Student: A proline sits in a target loop, just past a helix bearing isoleucine, glutamine and phenylalanine. How does a binder fit such a site? The target is a helix-turn-helix protein from Sphingobacteriaceae: MEKVKDEEQEQFQRDLLDFINIQFISPISIKGKRPTIRQYVEIMNIRRTTINKLTTSNGYDVPISTIRKVCKYAKISIAEFFTMFEAYLKEKESVIEK

The starting design is an 83-residue minibinder: QRFLRVRIPDGNYDAVDELASALRMPPAEMRAKVAELRKKFGRAPSGRSYEVNVHIPDDGVAMLALQDGDRPARAILAVRLPQ

The two are predicted to dock like this:
């Protein structure tokens, strides 16, 4: 079956990536400064190439295995992660539309 | 700037005014939004300062996240950026 270009899926991927960055990655600091990629690897136990994709891509389809590592770092369940993601989406939508 | 991180000493509006300038918002409006974010957080941060992380998608909206030091953000507020 030919796949139609899926704007909803692309938006979902962007939203999930943005959420991971603002909720989990951006709060991490070392002496008040943004960690290096190597430091993110050490703190989150996520491979360098994956950290690079998380922090610099705008369309990365984040694998479930990476989400699991984020949850382990944050000491939350996967269910809790997606509950927070849905709340993030509702907050963003409340401002974009009247 | 897609991402900003601002450390705000509790009771200090200079850092909030710097954030307003970075987002091209009036300082009074930014102070009101930060106060709203503090209210959503529901309790005092655990230290003498708190952090606001800002993520700007390309649709004129900033997502503001308040965090308590060493924990994931606990309150997120969307704000519409002025045109």
């Amino acid at each position: 079956m030919e796949k139609v270009k899926d704007e909803e899926q692309e938006q979902f991927q962007r939203d999930l990536l943005d959420f991971i960055n603002i909720q989990f990655i951006s709060p991490i600091s070392i002496k008040g400064k943004r960690p290096t990629i190597r430091q993110y690897v050490e703190i989150m136990n996520i491979r360098r190439t994956t950290i690079n994709k998380l922090t610099t891509s705008n369309g990365y389809d984040v694998p479930i295995s990476t989400i699991r590592k984020v949850c382990k770092y944050a000491k939350i369940s996967i269910a809790e992660f997606f509950t927070m993601f849905e709340a993030y989406l509702k907050e963003k939508e409340s401002v974009i539309e009247k | 700037q897609r991402f900003l991180r601002v450390r705000i000493p509790d009771g200090n509006y200079d850092a909030v005014d710097e954030l307003a300038s970075a987002l091209r918002m009036p300082p009074a409006e930014m102070r009101a939004k930060v106060a709203e974010l503090r209210k959503k957080f529901g309790r005092a941060p655990s230290g003498r300062s708190y952090e606001v992380n800002v993520h700007i998608p390309d649709d004129g909206v900033a997502m503001l996240a308040l965090q308590d030091g060493d924990r994931p953000a606990r309150a997120i507020l969307a704000v519409r950026l002025p045109q």

Tutor: We can follow swaps in the binder, each trial being compared with the parent, the best design so far. All structures and changes in binding are computed predictions, not laboratory measurements.

Student: The first trial pairs Arg2→Gln with Ala78→Lys. Arg2 grazes target Asp18, while Ala78, on strand 4, lies against target Glu91 and Val95, its backbone hydrogen-bonded to Glu91. What happens?

Tutor: It ranks worse, with no reliable binding pose. Lysine might complement glutamate's charge, but may be too long for this close approach.

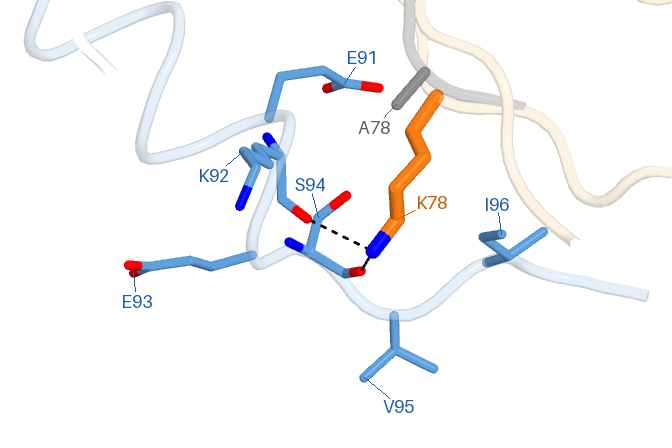
Binder swap Ala78→Lys near target Glu91 and Val95, with the old side chain gray, the new one orange and target residues blue. In every panel, a dashed line is a polar contact in that particular model; some don't hold up in repeat predictions, and the text doesn't count them.

Student: What about Ala78→Lys with His55→Asn? His55, on strand 2, hydrogen-bonds to target Asp18 and touches Ile22.

Tutor: The predicted effect is strongly negative, and the binder's placement is uncertain. Losing the histidine ring may add to any crowding at 78, though neither swap is isolated.

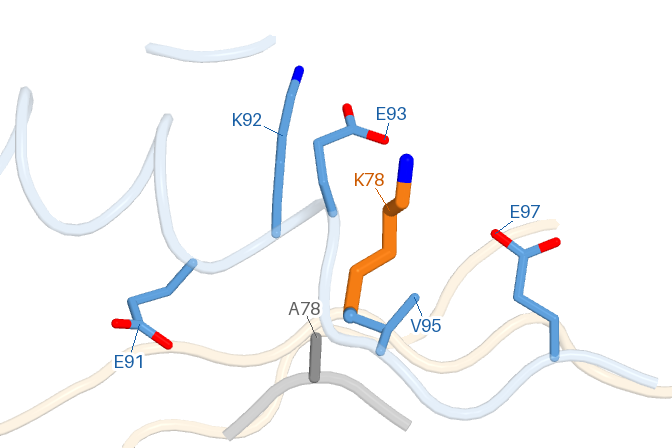
Ala78→Lys beside target Glu91, Lys92 and Val95.

Student: And Ala78→Met with Arg5→Lys? Arg5, on strand 1, hydrogen-bonds to the backbone of target Ser26.

Tutor: That ranks far worse, without a dependable pose. Lysine may miss arginine's bond, or methionine may not fit.

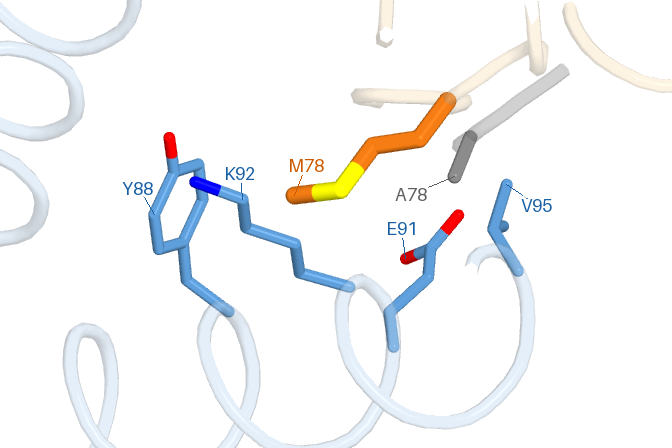
Ala78→Met beside target Tyr88, Glu91 and Val95.

Student: Leu77, on strand 4, only brushes target Glu91. What does Leu77→Asn do?

Tutor: It is predicted to weaken binding, and no clear pose emerges. So faint a contact doesn't explain this; perhaps leucine supports the strand better.

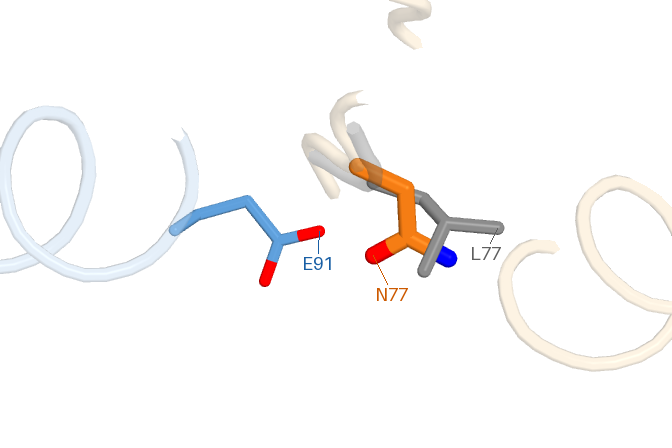
Leu77→Asn beside target Glu91.

Student: Next come Asn53→Val and Ile76→Asn. Asn53, on strand 2, skims target Ile22, Ser26 and Pro27; Ile76, in a loop, rests on target Gln23 and Tyr88.

Tutor: The pair ranks worse and cannot be placed confidently. A polar amide probably replaces isoleucine poorly against the tyrosine ring, though valine may share the blame.

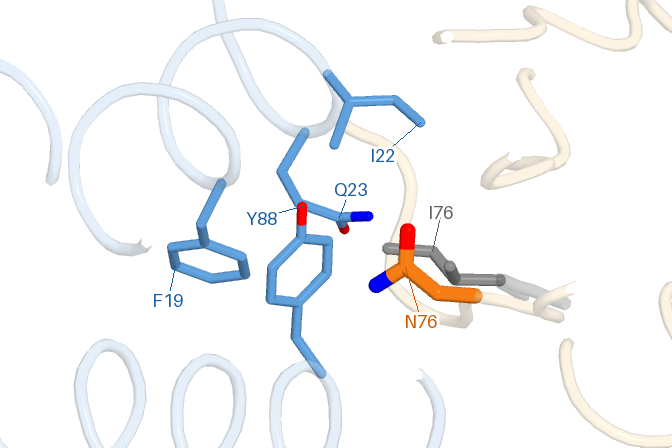
Ile76→Asn among target Phe19, Ile22, Gln23 and Tyr88.

Student: How about Glu51→Phe with Met63→Phe? Glu51 has no lasting target contact, while Met63, on strand 3, meets target Tyr88 and Lys92.

Tutor: This is predicted to be deleterious, leaving the pose unresolved. A rigid ring may not settle where flexible methionine does.

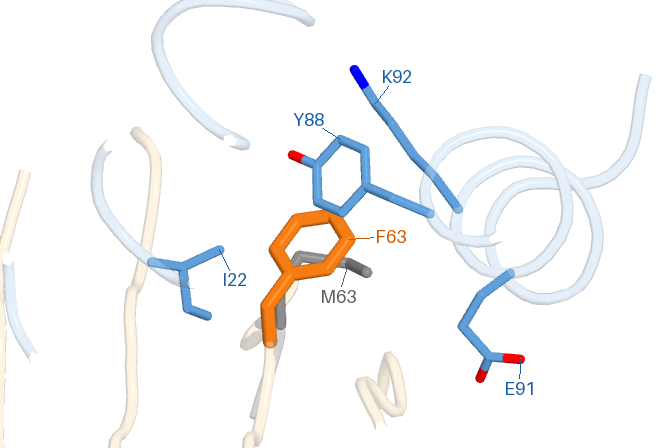
Met63→Phe near target Tyr88 and Lys92.

Student: And Glu51→Gln with Pro57→Tyr? Pro57, in a loop, just reaches target Lys92.

Tutor: The pair is predicted to be neutral, so the parent stays. Tyr57 meets target Asp18, and binder His55, Asp70 and Ile76 gain contacts, but binder Lys40 loses its salt bridge to target Glu91. These changes may cancel.

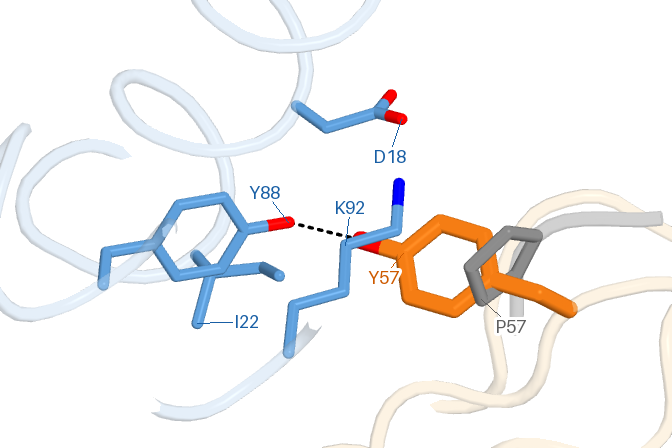
Pro57→Tyr with target Asp18 and Lys92.

Student: Ala73, in a loop, hydrogen-bonds through its backbone to target Gln23. What if Ala73→Pro accompanies Ile76→Ser, at the contact with target Gln23 and Tyr88?

Tutor: The predicted effect is negative, with no trustworthy pose. Proline removes a backbone hydrogen-bond donor and serine removes nonpolar bulk; this trial cannot separate them.

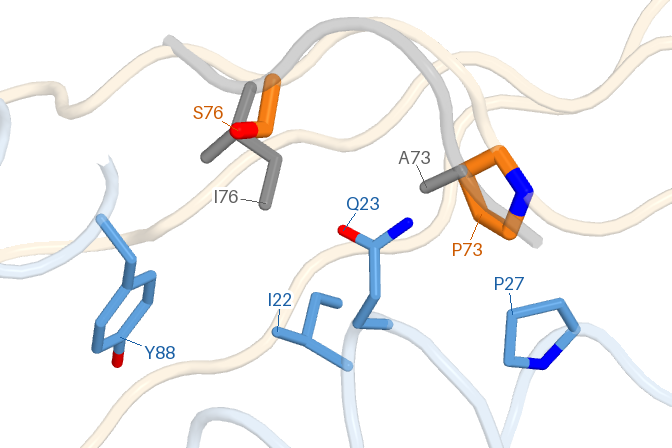
Ala73→Pro and Ile76→Ser near target Gln23, Pro27 and Tyr88.

Student: What about Ala78→Phe alone, facing target Glu91 and Val95?

Tutor: It ranks worse, and the docking is uncertain. Every variant with a larger residue here falls behind, suggesting that the backbone's approach to target Glu91 needs a small side chain.

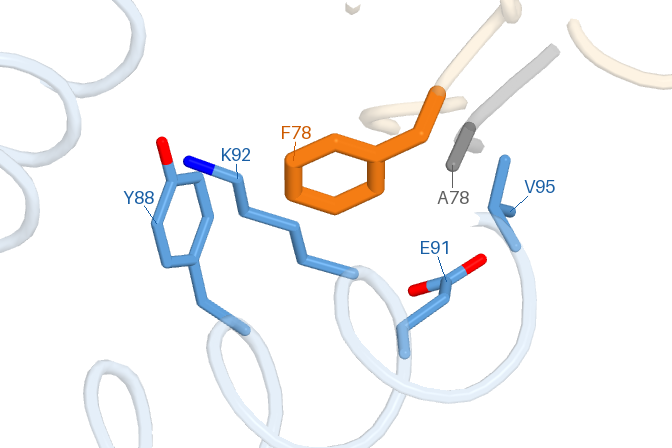
Ala78→Phe beside target Tyr88, Glu91 and Val95.

Student: And Ala73→Pro alone, at the backbone contact with target Gln23?

Tutor: It ranks far better and becomes the parent. Pro73 keeps one backbone hydrogen bond to target Gln23 and nestles against both Gln23 and Pro27, although the backbone-to-backbone bond goes and binder Pro72 leaves target Ala74. The ring probably stiffens the loop while adding nonpolar contact. This also implicates Ile76→Ser in the earlier pair's setback.

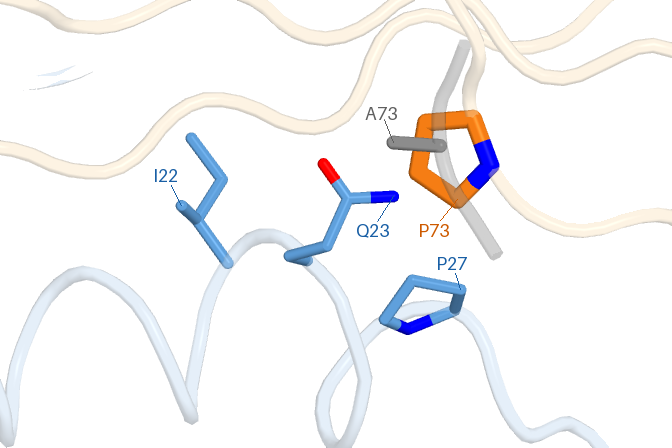
Ala73→Pro beside target Ile22, Gln23 and Pro27.

Student: In this parent, Ile76 leans on target Tyr88. How does Ile76→Arg fare?

Tutor: It is predicted to weaken binding. Arg76 hydrogen-bonds to target Gln23 but gives up the tyrosine, and that polar bond apparently doesn't repay the lost packing.

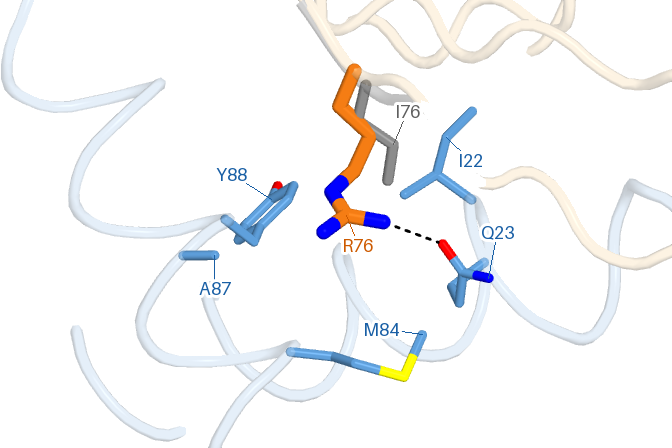
Ile76→Arg near target Gln23 and Tyr88.

Student: Loop residue Asp58 forms a salt bridge with target Lys92. What follows from Asp58→Tyr?

Tutor: The design ranks worse. Tyr58 lies against target Arg14 instead, and despite gains elsewhere, binder Phe3 and Arg5 lose target Ser26, and binder Lys40 loses target Glu91. Removing the charge may let the binder shift.

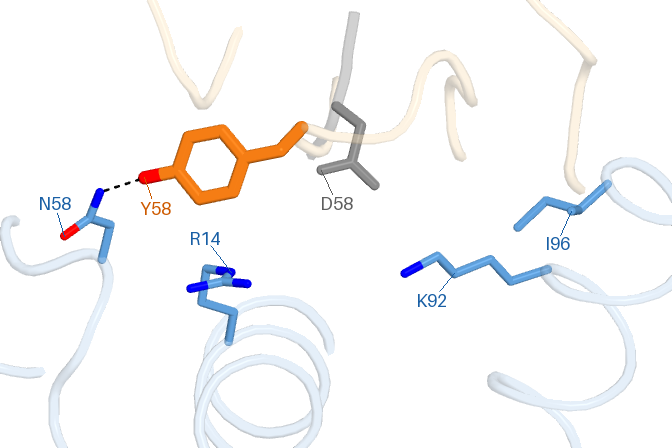
Asp58→Tyr with target Arg14 and Lys92.

Student: Now take His55→Gln with Arg80→Trp. His55 here touches target Asn21 and Ile22 and hydrogen-bonds to Ser26; Arg80, on strand 4, contacts target Val95 and bonds to its backbone.

Tutor: They are predicted to be strongly deleterious, with no reliable pose. Both replace hydrogen-bonding side chains with different shapes, so either could be responsible.

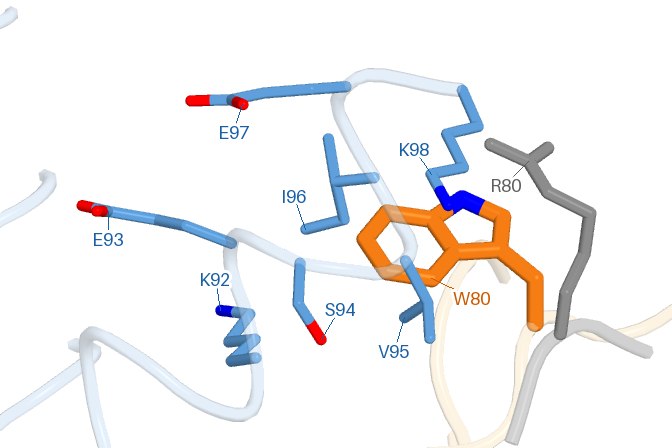
Arg80→Trp, overlaid on the parent's pose, near target Val95 and Ile96.

Student: What of Asn53→Leu with Pro72→Leu? Asn53 still skims target Ile22, Ser26 and Pro27, and loop residue Pro72 hardly reaches target Gln23.

Tutor: The predicted effect is positive, and both carry forward. Leu53 sits against target Ser26 and Pro27, and Leu72 against target Phe24 and Ala74. The leucines seem to turn marginal contacts into real packing.

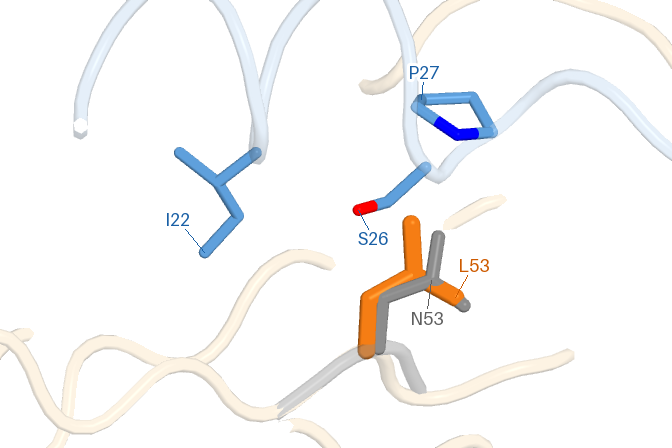
Asn53→Leu beside target Ile22, Ser26 and Pro27.

Student: Binder Ser21, in helix 1, and Met25, in a loop, have no consistent target contact. What about Ser21→Ala with Met25→Leu?

Tutor: This ranks better and is the new parent. Neither new residue engages the target, yet binder Leu72 gains target Pro27 and binder Ile76 gains target Phe19 and Ile22, while the Lys40 salt bridge goes. Direct contacts don't explain it; alanine's preference for helices might steady the fold.

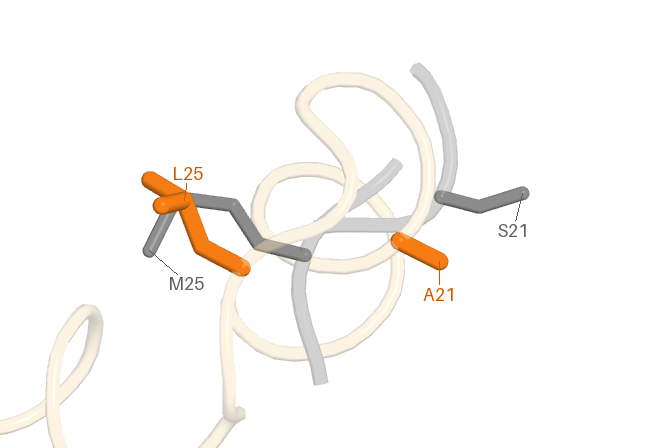
Ser21→Ala and Met25→Leu, with no target residue close enough to draw.

Student: Ala65, on strand 3, touches target Ile22, and Ile76 now meets target Phe19, Ile22, Gln23 and Tyr88. How do Ala65→Tyr and Ile76→Phe fare?

Tutor: They are predicted to weaken binding greatly. Tyr65 contacts target Ile22 and Gln23, while Phe76 faces target Ala87, Tyr88 and Glu91, abandoning the other helix. Binder Leu72 also loses target Pro27. Two added rings may overfill the space.

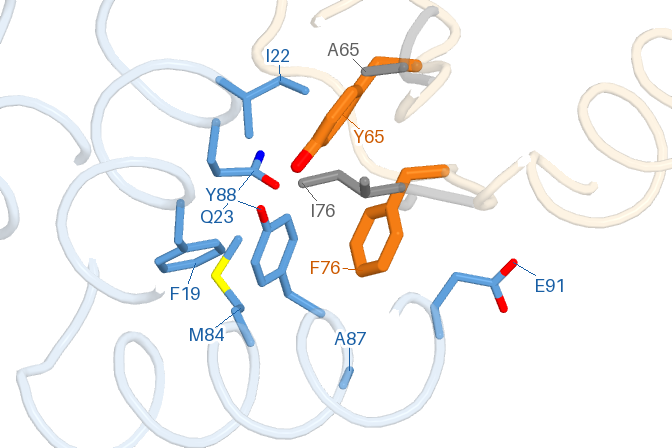
Ile76→Phe and Ala65→Tyr among target Ile22, Gln23, Tyr88 and Glu91.

Student: And Leu53→Lys with Val79→Thr? Leu53 covers target Ser26 and Pro27; Val79, on strand 4, grazes target Val95.

Tutor: That ranks far worse. Thr79 still grazes the valine, but Lys53 keeps only target Ser26. Binder Arg5 loses its hydrogen bond, and Ile76 loses target Phe19 and Ile22. A charge probably suits the proline surface poorly, though threonine may contribute.

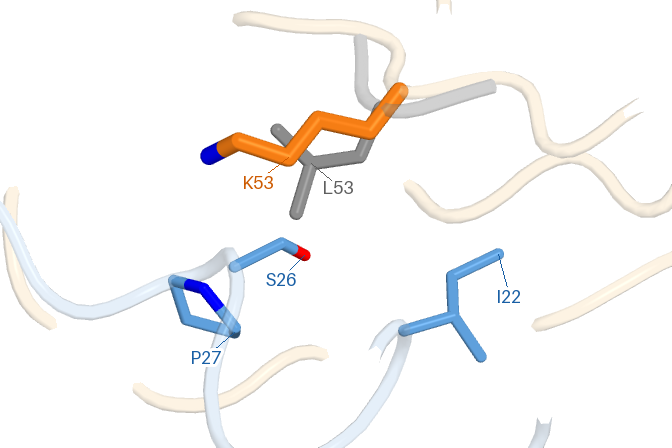
Leu53→Lys beside target Ile22, Ser26 and Pro27.

Student: What does Leu53→Asn alone do at that Ser26 and Pro27 patch of the target?

Tutor: Its predicted effect is negative. Asn53 makes only glancing contact, binder Leu72 loses target Pro27, and Ile76 loses target Phe19 and Gln23. Leu53 thus appears useful in itself, perhaps by seating its neighbours.

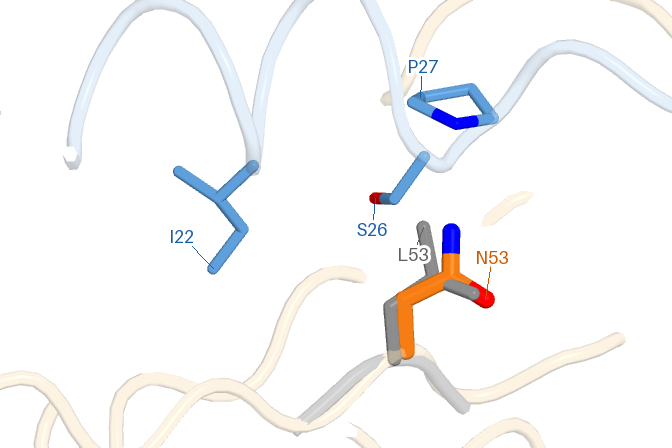
Leu53→Asn beside target Ile22, Ser26 and Pro27.

Student: And Leu53→Asn together with Leu72→Pro, where Leu72 touches target Phe24, Pro27 and Ala74?

Tutor: The pair ranks far worse. Asn53 again only skims the target, Pro72 holds no stable contact, and Ile76 loses target Phe19, Ile22 and Gln23, although binder Lys40 regains its salt bridge. The larger drop suggests that Leu72 makes its own contribution.

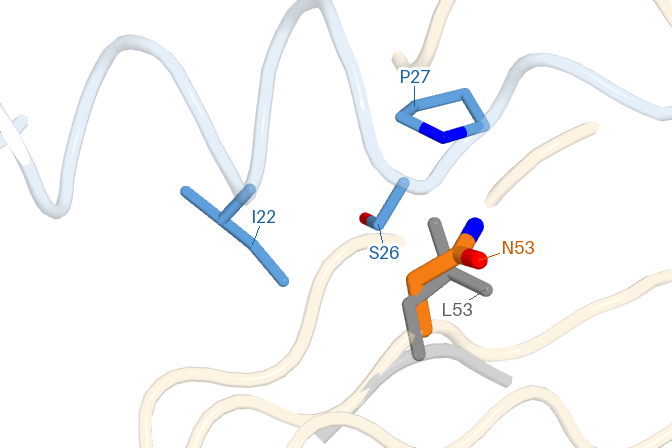
Leu53→Asn with target Ile22, Ser26 and Pro27.

Student: Which design is best overall?

Tutor: The one carrying Ser21→Ala, Met25→Leu, Asn53→Leu, Pro72→Leu and Ala73→Pro. It ranks far better than the start, with a confidently predicted interface: QRFLRVRIPDGNYDAVDELAAALRLPPAEMRAKVAELRKKFGRAPSGRSYEVLVHIPDDGVAMLALQDGDRLPRAILAVRLPQ

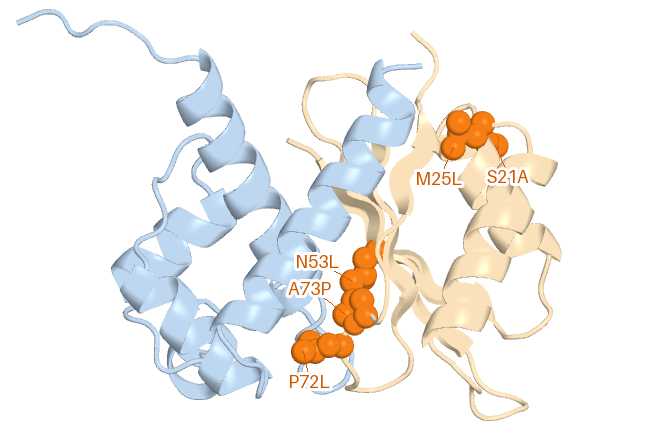
The final complex, with the target pale blue, the binder pale orange and side chains that differ from the start as orange spheres.

Student: So what does this target want from a binder?

Tutor: The predictions favor nonpolar packing around target Pro27 and Phe24, supplied by binder Leu53, Leu72 and Pro73. They favor isoleucine at 76, bridging target Phe19, Ile22, Gln23 and Tyr88, and a small alanine at 78 against target Glu91 and Val95. Away from the interface, binder Ala21 and Leu25 are favored as a pair.

Less certainly, since the evidence comes from paired swaps, they favor keeping the binder's small Ala65, flexible Met63 and hydrogen-bonding Arg5, His55 and Arg80. They disfavor bulk at 78, polar or charged residues at 53 and 76, asparagine at 77, tyrosine in place of Asp58, and aromatic rings at 65 and 76 together.